# Mutating a minibinder against a Peribacillus lipoprotein

The target is a small peptidoglycan-associated lipoprotein from Peribacillus. Its binding site consists mainly of a helix bearing hydrophobic and acidic side chains, together with neighbouring strands.

Target sequence: MKQKTFLYSILAFFSLMLTSCSSLHLDEASILDKYKNKLIFFSNESNYMNEIEYYDALLELDDEYPSDIPDLKTLTAADNNHDFESFHIKKTPAIYITSEKGVIGQISGSSVSKRDIKKTITKALESKH

The binder has 80 residues and meets this site with a helix, a loop and several strands.

Starting binder sequence: MDLEDAEALASYTSERDDDDGDIEIIRYLYRRDGRYYLKIVRIDEDGDVDEDPPEEISDRLAPLLPRAFIAQREARLAAQ

Folding the sequences together gives this model.
Amino acid sequence: MKQKTFLYSILAFFSLMLTSCSSLHLDEASILDKYKNKLIFFSNESNYMNEIEYYDALLELDDEYPSDIPDLKTLTAADNNHDFESFHIKKTPAIYITSEKGVIGQISGSSVSKRDIKKTITKALESKH
Amino acid sequence: MDLEDAEALASYTSERDDDDGDIEIIRYLYRRDGRYYLKIVRIDEDGDVDEDPPEEISDRLAPLLPRAFIAQREARLAAQ
């Protein structure tokens, strides 16, 4: 016969995962809803020298398109660990662009140029239909 | 808002490449009565200056601005 003990172990493990996800599932949905139609900047405050291209891009876009660019949310791991985990952020700095449906663009890493960052953001916003 | 005697705490300089040529953008950070204000000055290639009135820092920029100013200041110091 198949392993009832093994099946029980899988169900218990899956139930444990569901309990954790259940608590964070509502929070994850609330966080994503809270962050709909945003520019989300995931930052490492202790490494801000490697984020200058992102600052330049964001400030330039804010100046060029003050009413066309969505609200900016700046998040750090120290204050927003749950959001970093929910978005599976592996590298900082990073920008995610969101719509009502989810993530519509992203760029990450300290070696990207402000031109590439601006292009990623504007392309994502133009693809919103 | 009146900033007549205020001296800028910090500045952040960036550049925008426009169809009419490069635009230099300087953001000055001020503090008055416990609040922080940002003044934006735009300078075209001919040296013509366009200034916006100072505005209190918006919630959307507030988390970004301190580290942006620090990062640029540190970069300038490292280049000396």

At each step, a script mutates the baseline, meaning the best design so far. Every structure here is computed, and every gain, loss or neutral result is an estimate rather than a measurement.

## Step 1: S14H/R60V

Q: Binder Ser14 grazes target Glu60, while Arg60, in the binder's loop, forms a salt bridge with target Asp62 and hydrogen-bonds to the Pro66 backbone. What does S14H/R60V do?

A: The modelled interface deteriorates, and no reliable pose emerges. Losing arginine's polar contacts may contribute, but either mutation could be responsible.

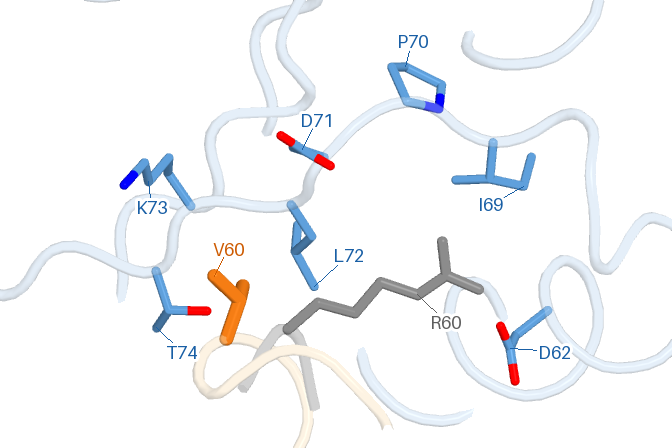
R60V near target Asp62 and Leu72, with the old side chain gray, the new one orange and target residues blue. These views use one predicted model apiece and draw its polar contacts as dashes; the discussion ignores those that don't recur across predictions.

## Step 2: R67M

Q: On the binder's helix, Arg67 hydrogen-bonds to target Ser43 and rests against Glu45, Tyr48 and Tyr55. How does R67M fare?

A: The modelled interface improves greatly, and R67M enters the baseline. Methionine lies against target Ser43, Glu45 and Tyr55. This partly aromatic patch probably suits a flexible, uncharged chain better than a charge that is costly to bury.

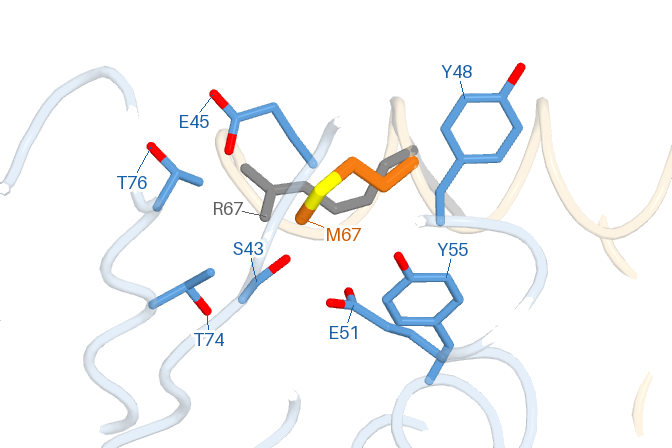
R67M among target Ser43, Glu45, Tyr48 and Tyr55.

## Step 3: E15N/R16Q/M67F

Q: Binder Glu15 brushes target Glu60 and Lys114, binder Arg16 pairs with target Asp63 and touches Glu64, and binder Met67 meets target Ser43, Glu45 and Tyr55. What follows from E15N/R16Q/M67F?

A: The modelled interface deteriorates sharply, leaving the binder's placement uncertain. Glutamine cannot keep the salt bridge, and a rigid ring may fit poorly at 67, but these effects are not separated.

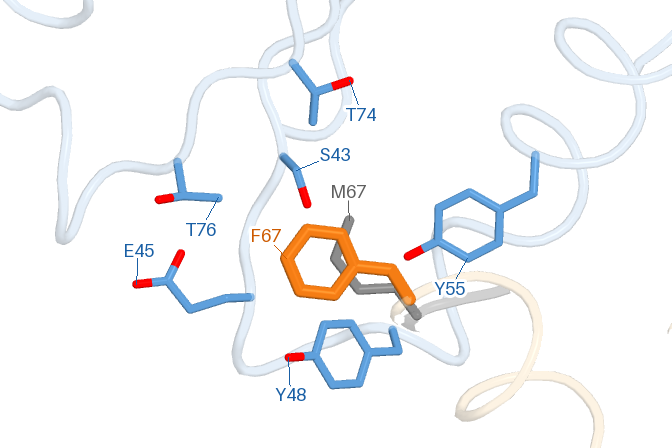
M67F beside target Ser43, Tyr48 and Tyr55.

## Step 4: I25M/R42F

Q: From the binder's strands, Ile25 just reaches target Asp63, and Arg42 forms a salt bridge with it. What about I25M/R42F?

A: The modelled interface holds steady, so the baseline stays. Both new side chains touch target Asp63, and binder Met25 and Ser14 meet target Glu60. Added packing may offset the lost salt bridge.

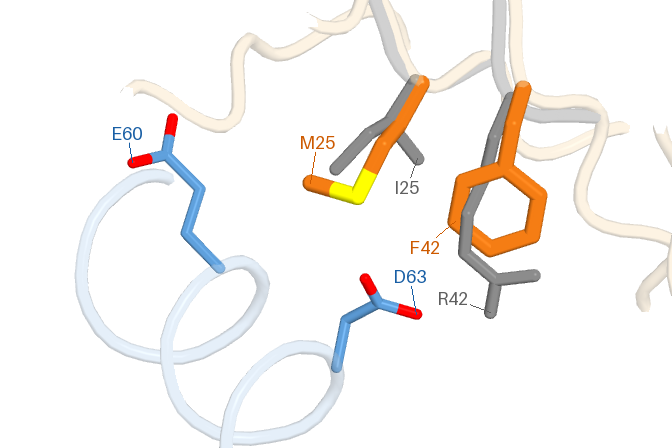
I25M/R42F near target Glu60 and Asp63, with the old binder overlaid on the new pose.

## Step 5: M67I

Q: Binder Met67 contacts target Ser43, Glu45 and Tyr55. How does M67I compare?

A: The modelled interface deteriorates. Isoleucine touches target Tyr48 and Tyr55 but misses Ser43 and Glu45, suggesting that methionine's reach and flexibility matter alongside its hydrophobicity.

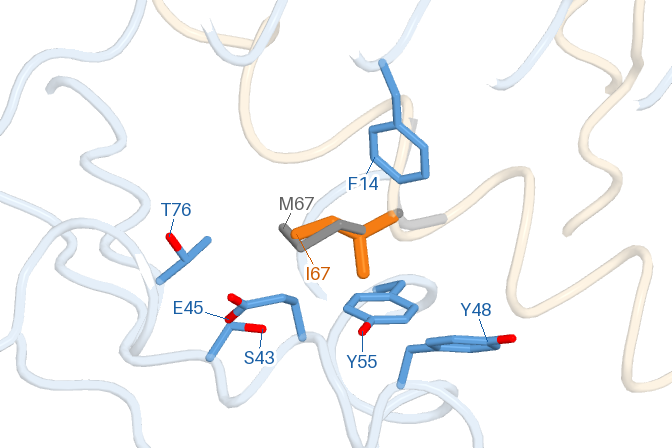
M67I near target Ser43, Tyr48 and Tyr55, with the old binder overlaid on the new pose.

## Step 6: R16Y/L64Y/A75S

Q: Binder Arg16 engages target Asp63 and Glu64. On the binder's helix, Leu64 nestles among target Phe41, Tyr55, Leu58 and Leu59, while Ala75 skims target Met49 and Ile52. What does R16Y/L64Y/A75S bring?

A: A large deterioration of the modelled interface follows, with no dependable pose. Tyrosine may crowd the hydrophobic pocket, and the missing salt bridge is another plausible cause.

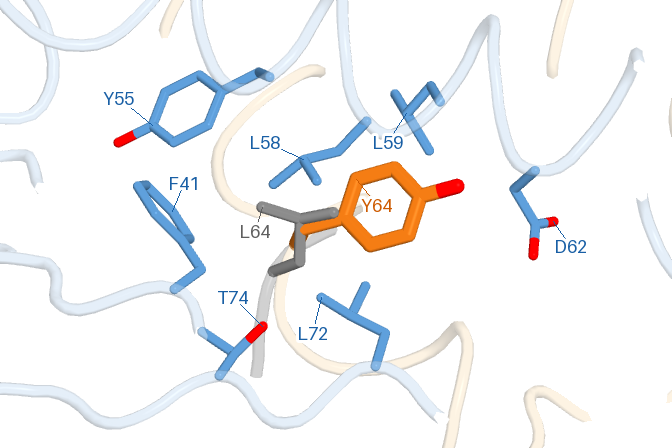
L64Y overlaid on the earlier pose, among target Phe41, Tyr55, Leu58 and Leu59.

## Step 7: R42K

Q: Binder Arg42 pairs with target Asp63. What happens with R42K?

A: The modelled interface deteriorates. Lysine keeps the salt bridge, while elsewhere binder Glu74 loses a hydrogen bond to target Tyr48. The local contacts do not explain the decline.

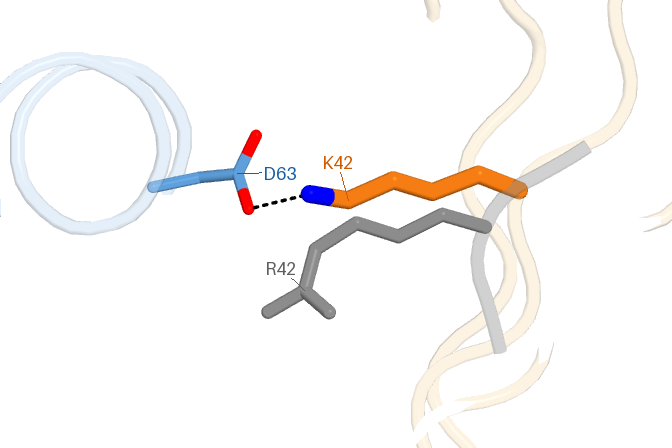
R42K beside target Asp63.

## Step 8: R27Q

Q: Arg27, on the binder's second strand, leans on target Leu59 and hydrogen-bonds to its backbone. Where does R27Q lead?

A: The modelled interface deteriorates severely, and the binder cannot be placed with confidence. Glutamine may be too small to cover target Leu59 as arginine does.

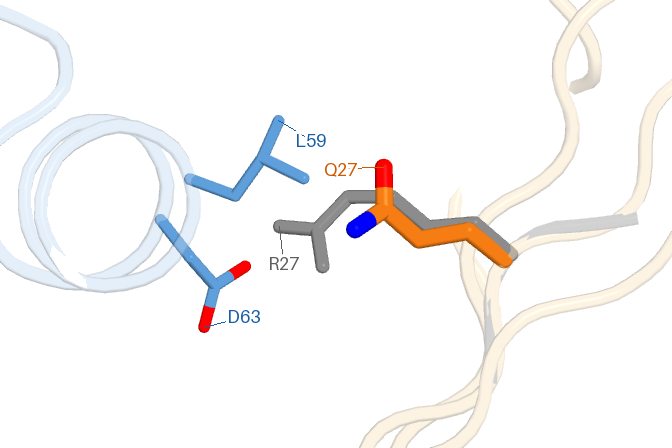
R27Q overlaid on the earlier pose, near target Leu59 and Asp63.

## Step 9: Y30F/L64I/M67R

Q: Binder Tyr30 has no stable target contact, Leu64 occupies the hydrophobic pocket, and Met67 meets target Ser43, Glu45 and Tyr55. How does Y30F/L64I/M67R fare?

A: The modelled interface deteriorates markedly. In a shifted pose, binder Ile64 touches target Phe41 and Thr74, binder Arg67 pairs with target Glu45, and binder Phe30 stays unengaged. New polar contacts reach target Asp56, but binder Arg16 loses its salt bridge. Given step 2, restoring arginine is a likely contributor.

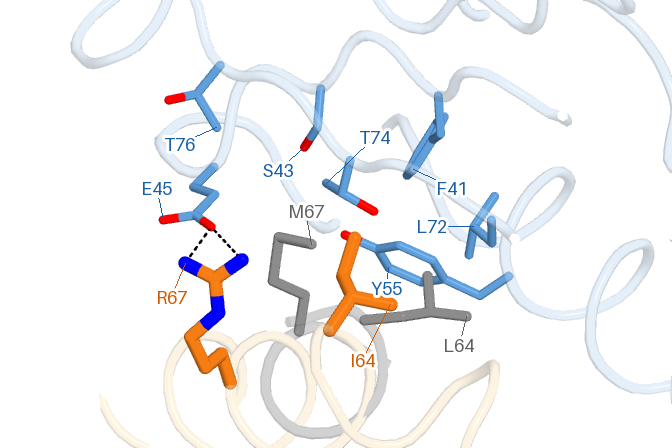
L64I/M67R near target Phe41, Glu45, Tyr55 and Thr74.

## Step 10: Y12I

Q: Tyr12, on the binder's first strand, hydrogen-bonds to target Asp56 and lies against Leu59. What does Y12I do?

A: The modelled interface deteriorates steeply, and no trustworthy pose remains. Isoleucine lacks both the ring and the hydroxyl, so either loss could matter.

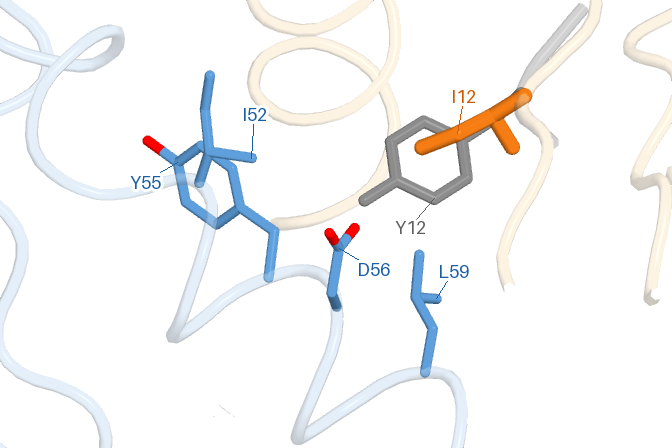
Y12I near target Ile52, Asp56 and Leu59.

## Step 11: Y12F/R60H

Q: Binder Tyr12 contacts target Asp56 and Leu59, and binder Arg60 pairs with target Asp62. What comes of Y12F/R60H?

A: The modelled interface improves, and both mutations join R67M in the baseline. Binder Phe12 rests on target Asp56 and Leu59, while binder His60 hydrogen-bonds to target Asp62 and touches Leu72. Neither earns sole credit, but comparison with Y12I suggests that the ring matters more than the hydroxyl.

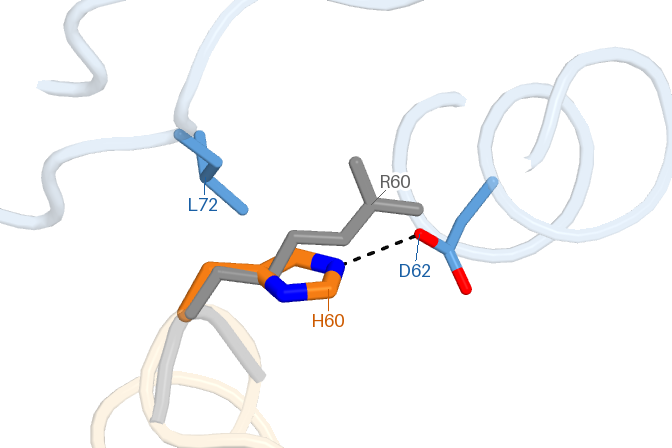
R60H near target Asp62 and Leu72, with the old binder overlaid on the new pose.

## Step 12: E15Q/R16A/A68K

Q: Binder Glu15 hydrogen-bonds through its backbone to target Lys114, binder Arg16 engages target Glu60, Asp63 and Glu64, and binder Ala68 sits against target Tyr55. What about E15Q/R16A/A68K?

A: The modelled interface deteriorates greatly, with the pose unresolved. Lysine may be too bulky beside the tyrosine, and removing Arg16 again sacrifices a salt bridge.

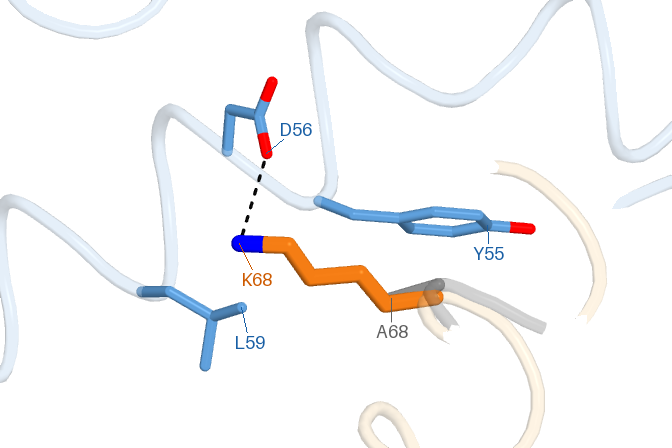
A68K near target Tyr55, Asp56 and Leu59.

## Step 13: H60D/L64I/F69H

Q: Binder His60 contacts target Asp62 and Leu72, binder Leu64 fills the hydrophobic pocket, and binder Phe69 touches target Phe13. What is the effect of H60D/L64I/F69H?

A: The modelled interface improves, and all three mutations carry forward. The pose shifts, setting binder Ile64 against target Phe41, Tyr55, Leu59 and Leu72. Binder Asp60 touches target Leu72 but sits near the like-charged Asp71, and binder His69 has no lasting contact. New packing elsewhere, on target Tyr48, Ile52 and Leu59, may outweigh the repulsion.

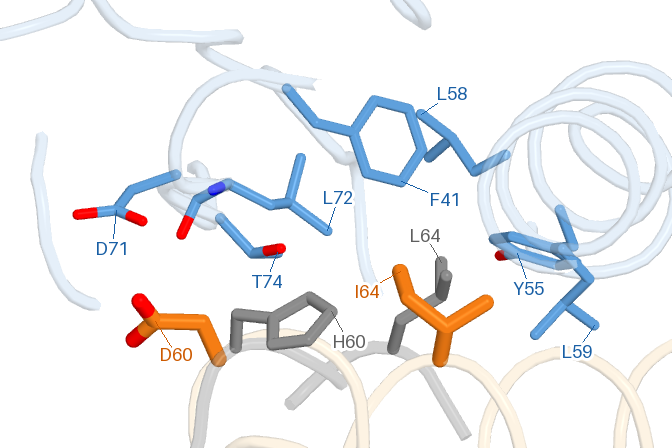
H60D/L64I near target Phe41, Tyr55, Asp71 and Leu72.

## Step 14: L65A

Q: Leu65, on the binder's helix, presses against target Leu59. How does L65A turn out?

A: The modelled interface deteriorates sharply. Alanine loses that contact, the pose moves, and binder Ser14, Leu61 and Ile64 lose contacts too. Leucine probably braces the helix in a position that serves the wider interface.

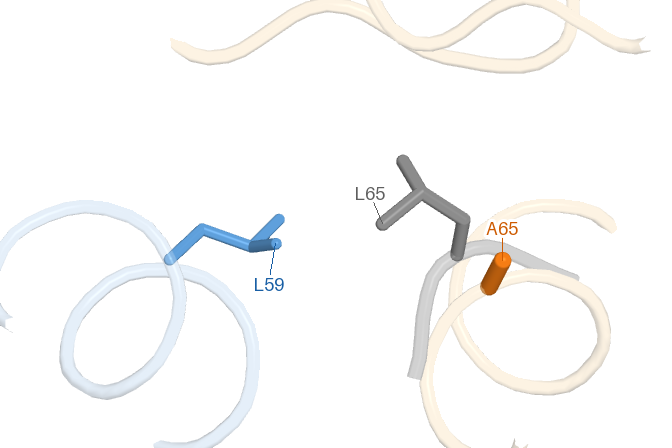
L65A beside target Leu59.

## Step 15: R76F/L77A

Q: Arg76 and Leu77, late in the binder's helix, make no persistent target contact. What does R76F/L77A do?

A: The modelled interface is essentially unchanged, and the baseline stands. Binder Arg16 gains a salt bridge with target Glu64, but neither new residue engages the target, which likely explains the neutral result.

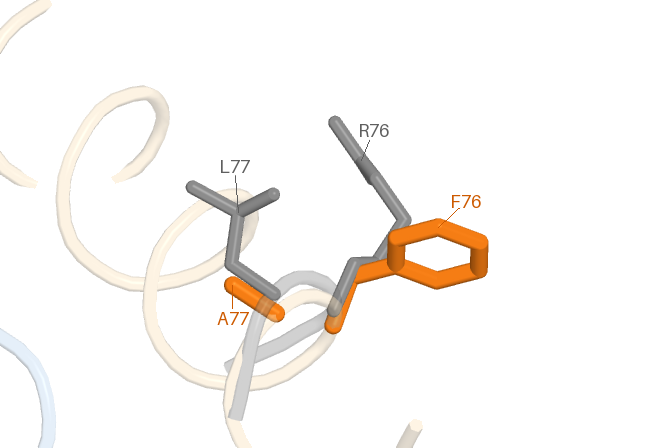
R76F/L77A, with no target residue close enough to draw.

## Step 16: R27Y/P63L/R76F

Q: Binder Arg27 rests on target Leu59, while binder Pro63 and Arg76 lack stable target contacts. How does R27Y/P63L/R76F compare?

A: The modelled interface stays about level, and the mutations are not kept. Binder Tyr27 still covers target Leu59, and binder Phe76 remains unengaged. Binder Leu63 and Asp60 reach target Thr74, while binder Ile64 loses target Leu72, so gains and losses may cancel.

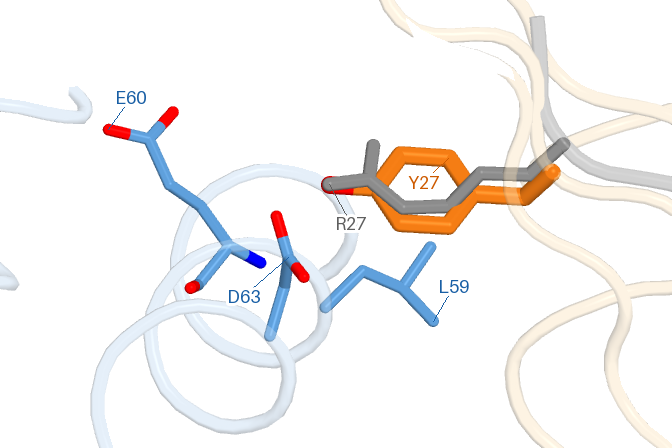
R27Y near target Leu59, Glu60 and Asp63.

## Step 17: E15S/R27W/M67I

Q: The backbone of binder Glu15 hydrogen-bonds to target Lys114, binder Arg27 touches target Leu59, and binder Met67 now meets target Tyr48, Tyr55 and Thr74. What follows from E15S/R27W/M67I?

A: The modelled interface deteriorates heavily, with no convincing pose. M67I is unfavorable alone in step 5, and tryptophan's bulk may add to the cost.

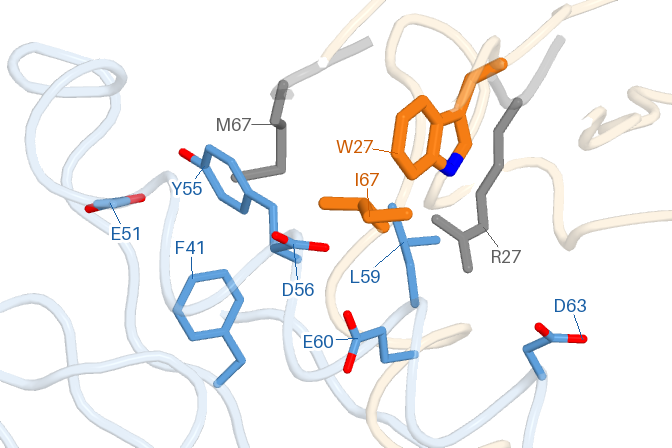
R27W/M67I overlaid on the earlier pose, near target Tyr55, Leu59 and Asp63.

## The resulting design: Y12F/R60D/L64I/R67M/F69H

The best design is the baseline from step 13. Its modelled interface is confidently predicted and greatly improved over the start.

Final binder sequence: MDLEDAEALASFTSERDDDDGDIEIIRYLYRRDGRYYLKIVRIDEDGDVDEDPPEEISDDLAPILPMAHIAQREARLAAQ

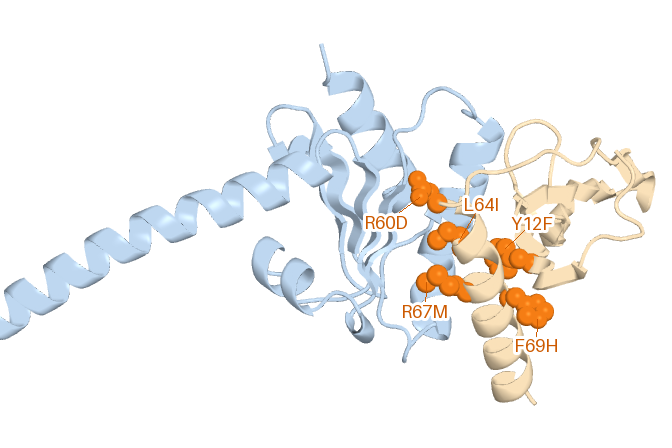
The whole final complex, with the target pale blue, the binder pale orange and side chains that differ from the start as orange spheres.

## What this target wants from a binder

The predictions favor hydrophobic coverage of target Phe41, Tyr48, Tyr55 and Leu59. On the binder's helix, that means flexible methionine at 67, leucine at 65 and an aliphatic residue at 64, where isoleucine appears in both a loss and a gain. Small alanines at 68 and 71 lie against target Tyr55.

On the binder's strands, they favor an aromatic ring at 12 and a side chain at 27 that can cover target Leu59, such as arginine or possibly tyrosine. Binder Arg16 and Arg42 complement the acidic target Asp63. Every variant lacking Arg16 fares far worse, though each also carries other mutations. Loop position 60 appears not to need a positive charge.

The clearest binder substitutions to avoid are arginine or isoleucine at 67, alanine at 65, isoleucine at 12, glutamine at 27 and lysine at 42. Tyrosine at 64, phenylalanine at 67 and lysine at 68 also look risky, though the predictions disfavor them only in combination with other changes.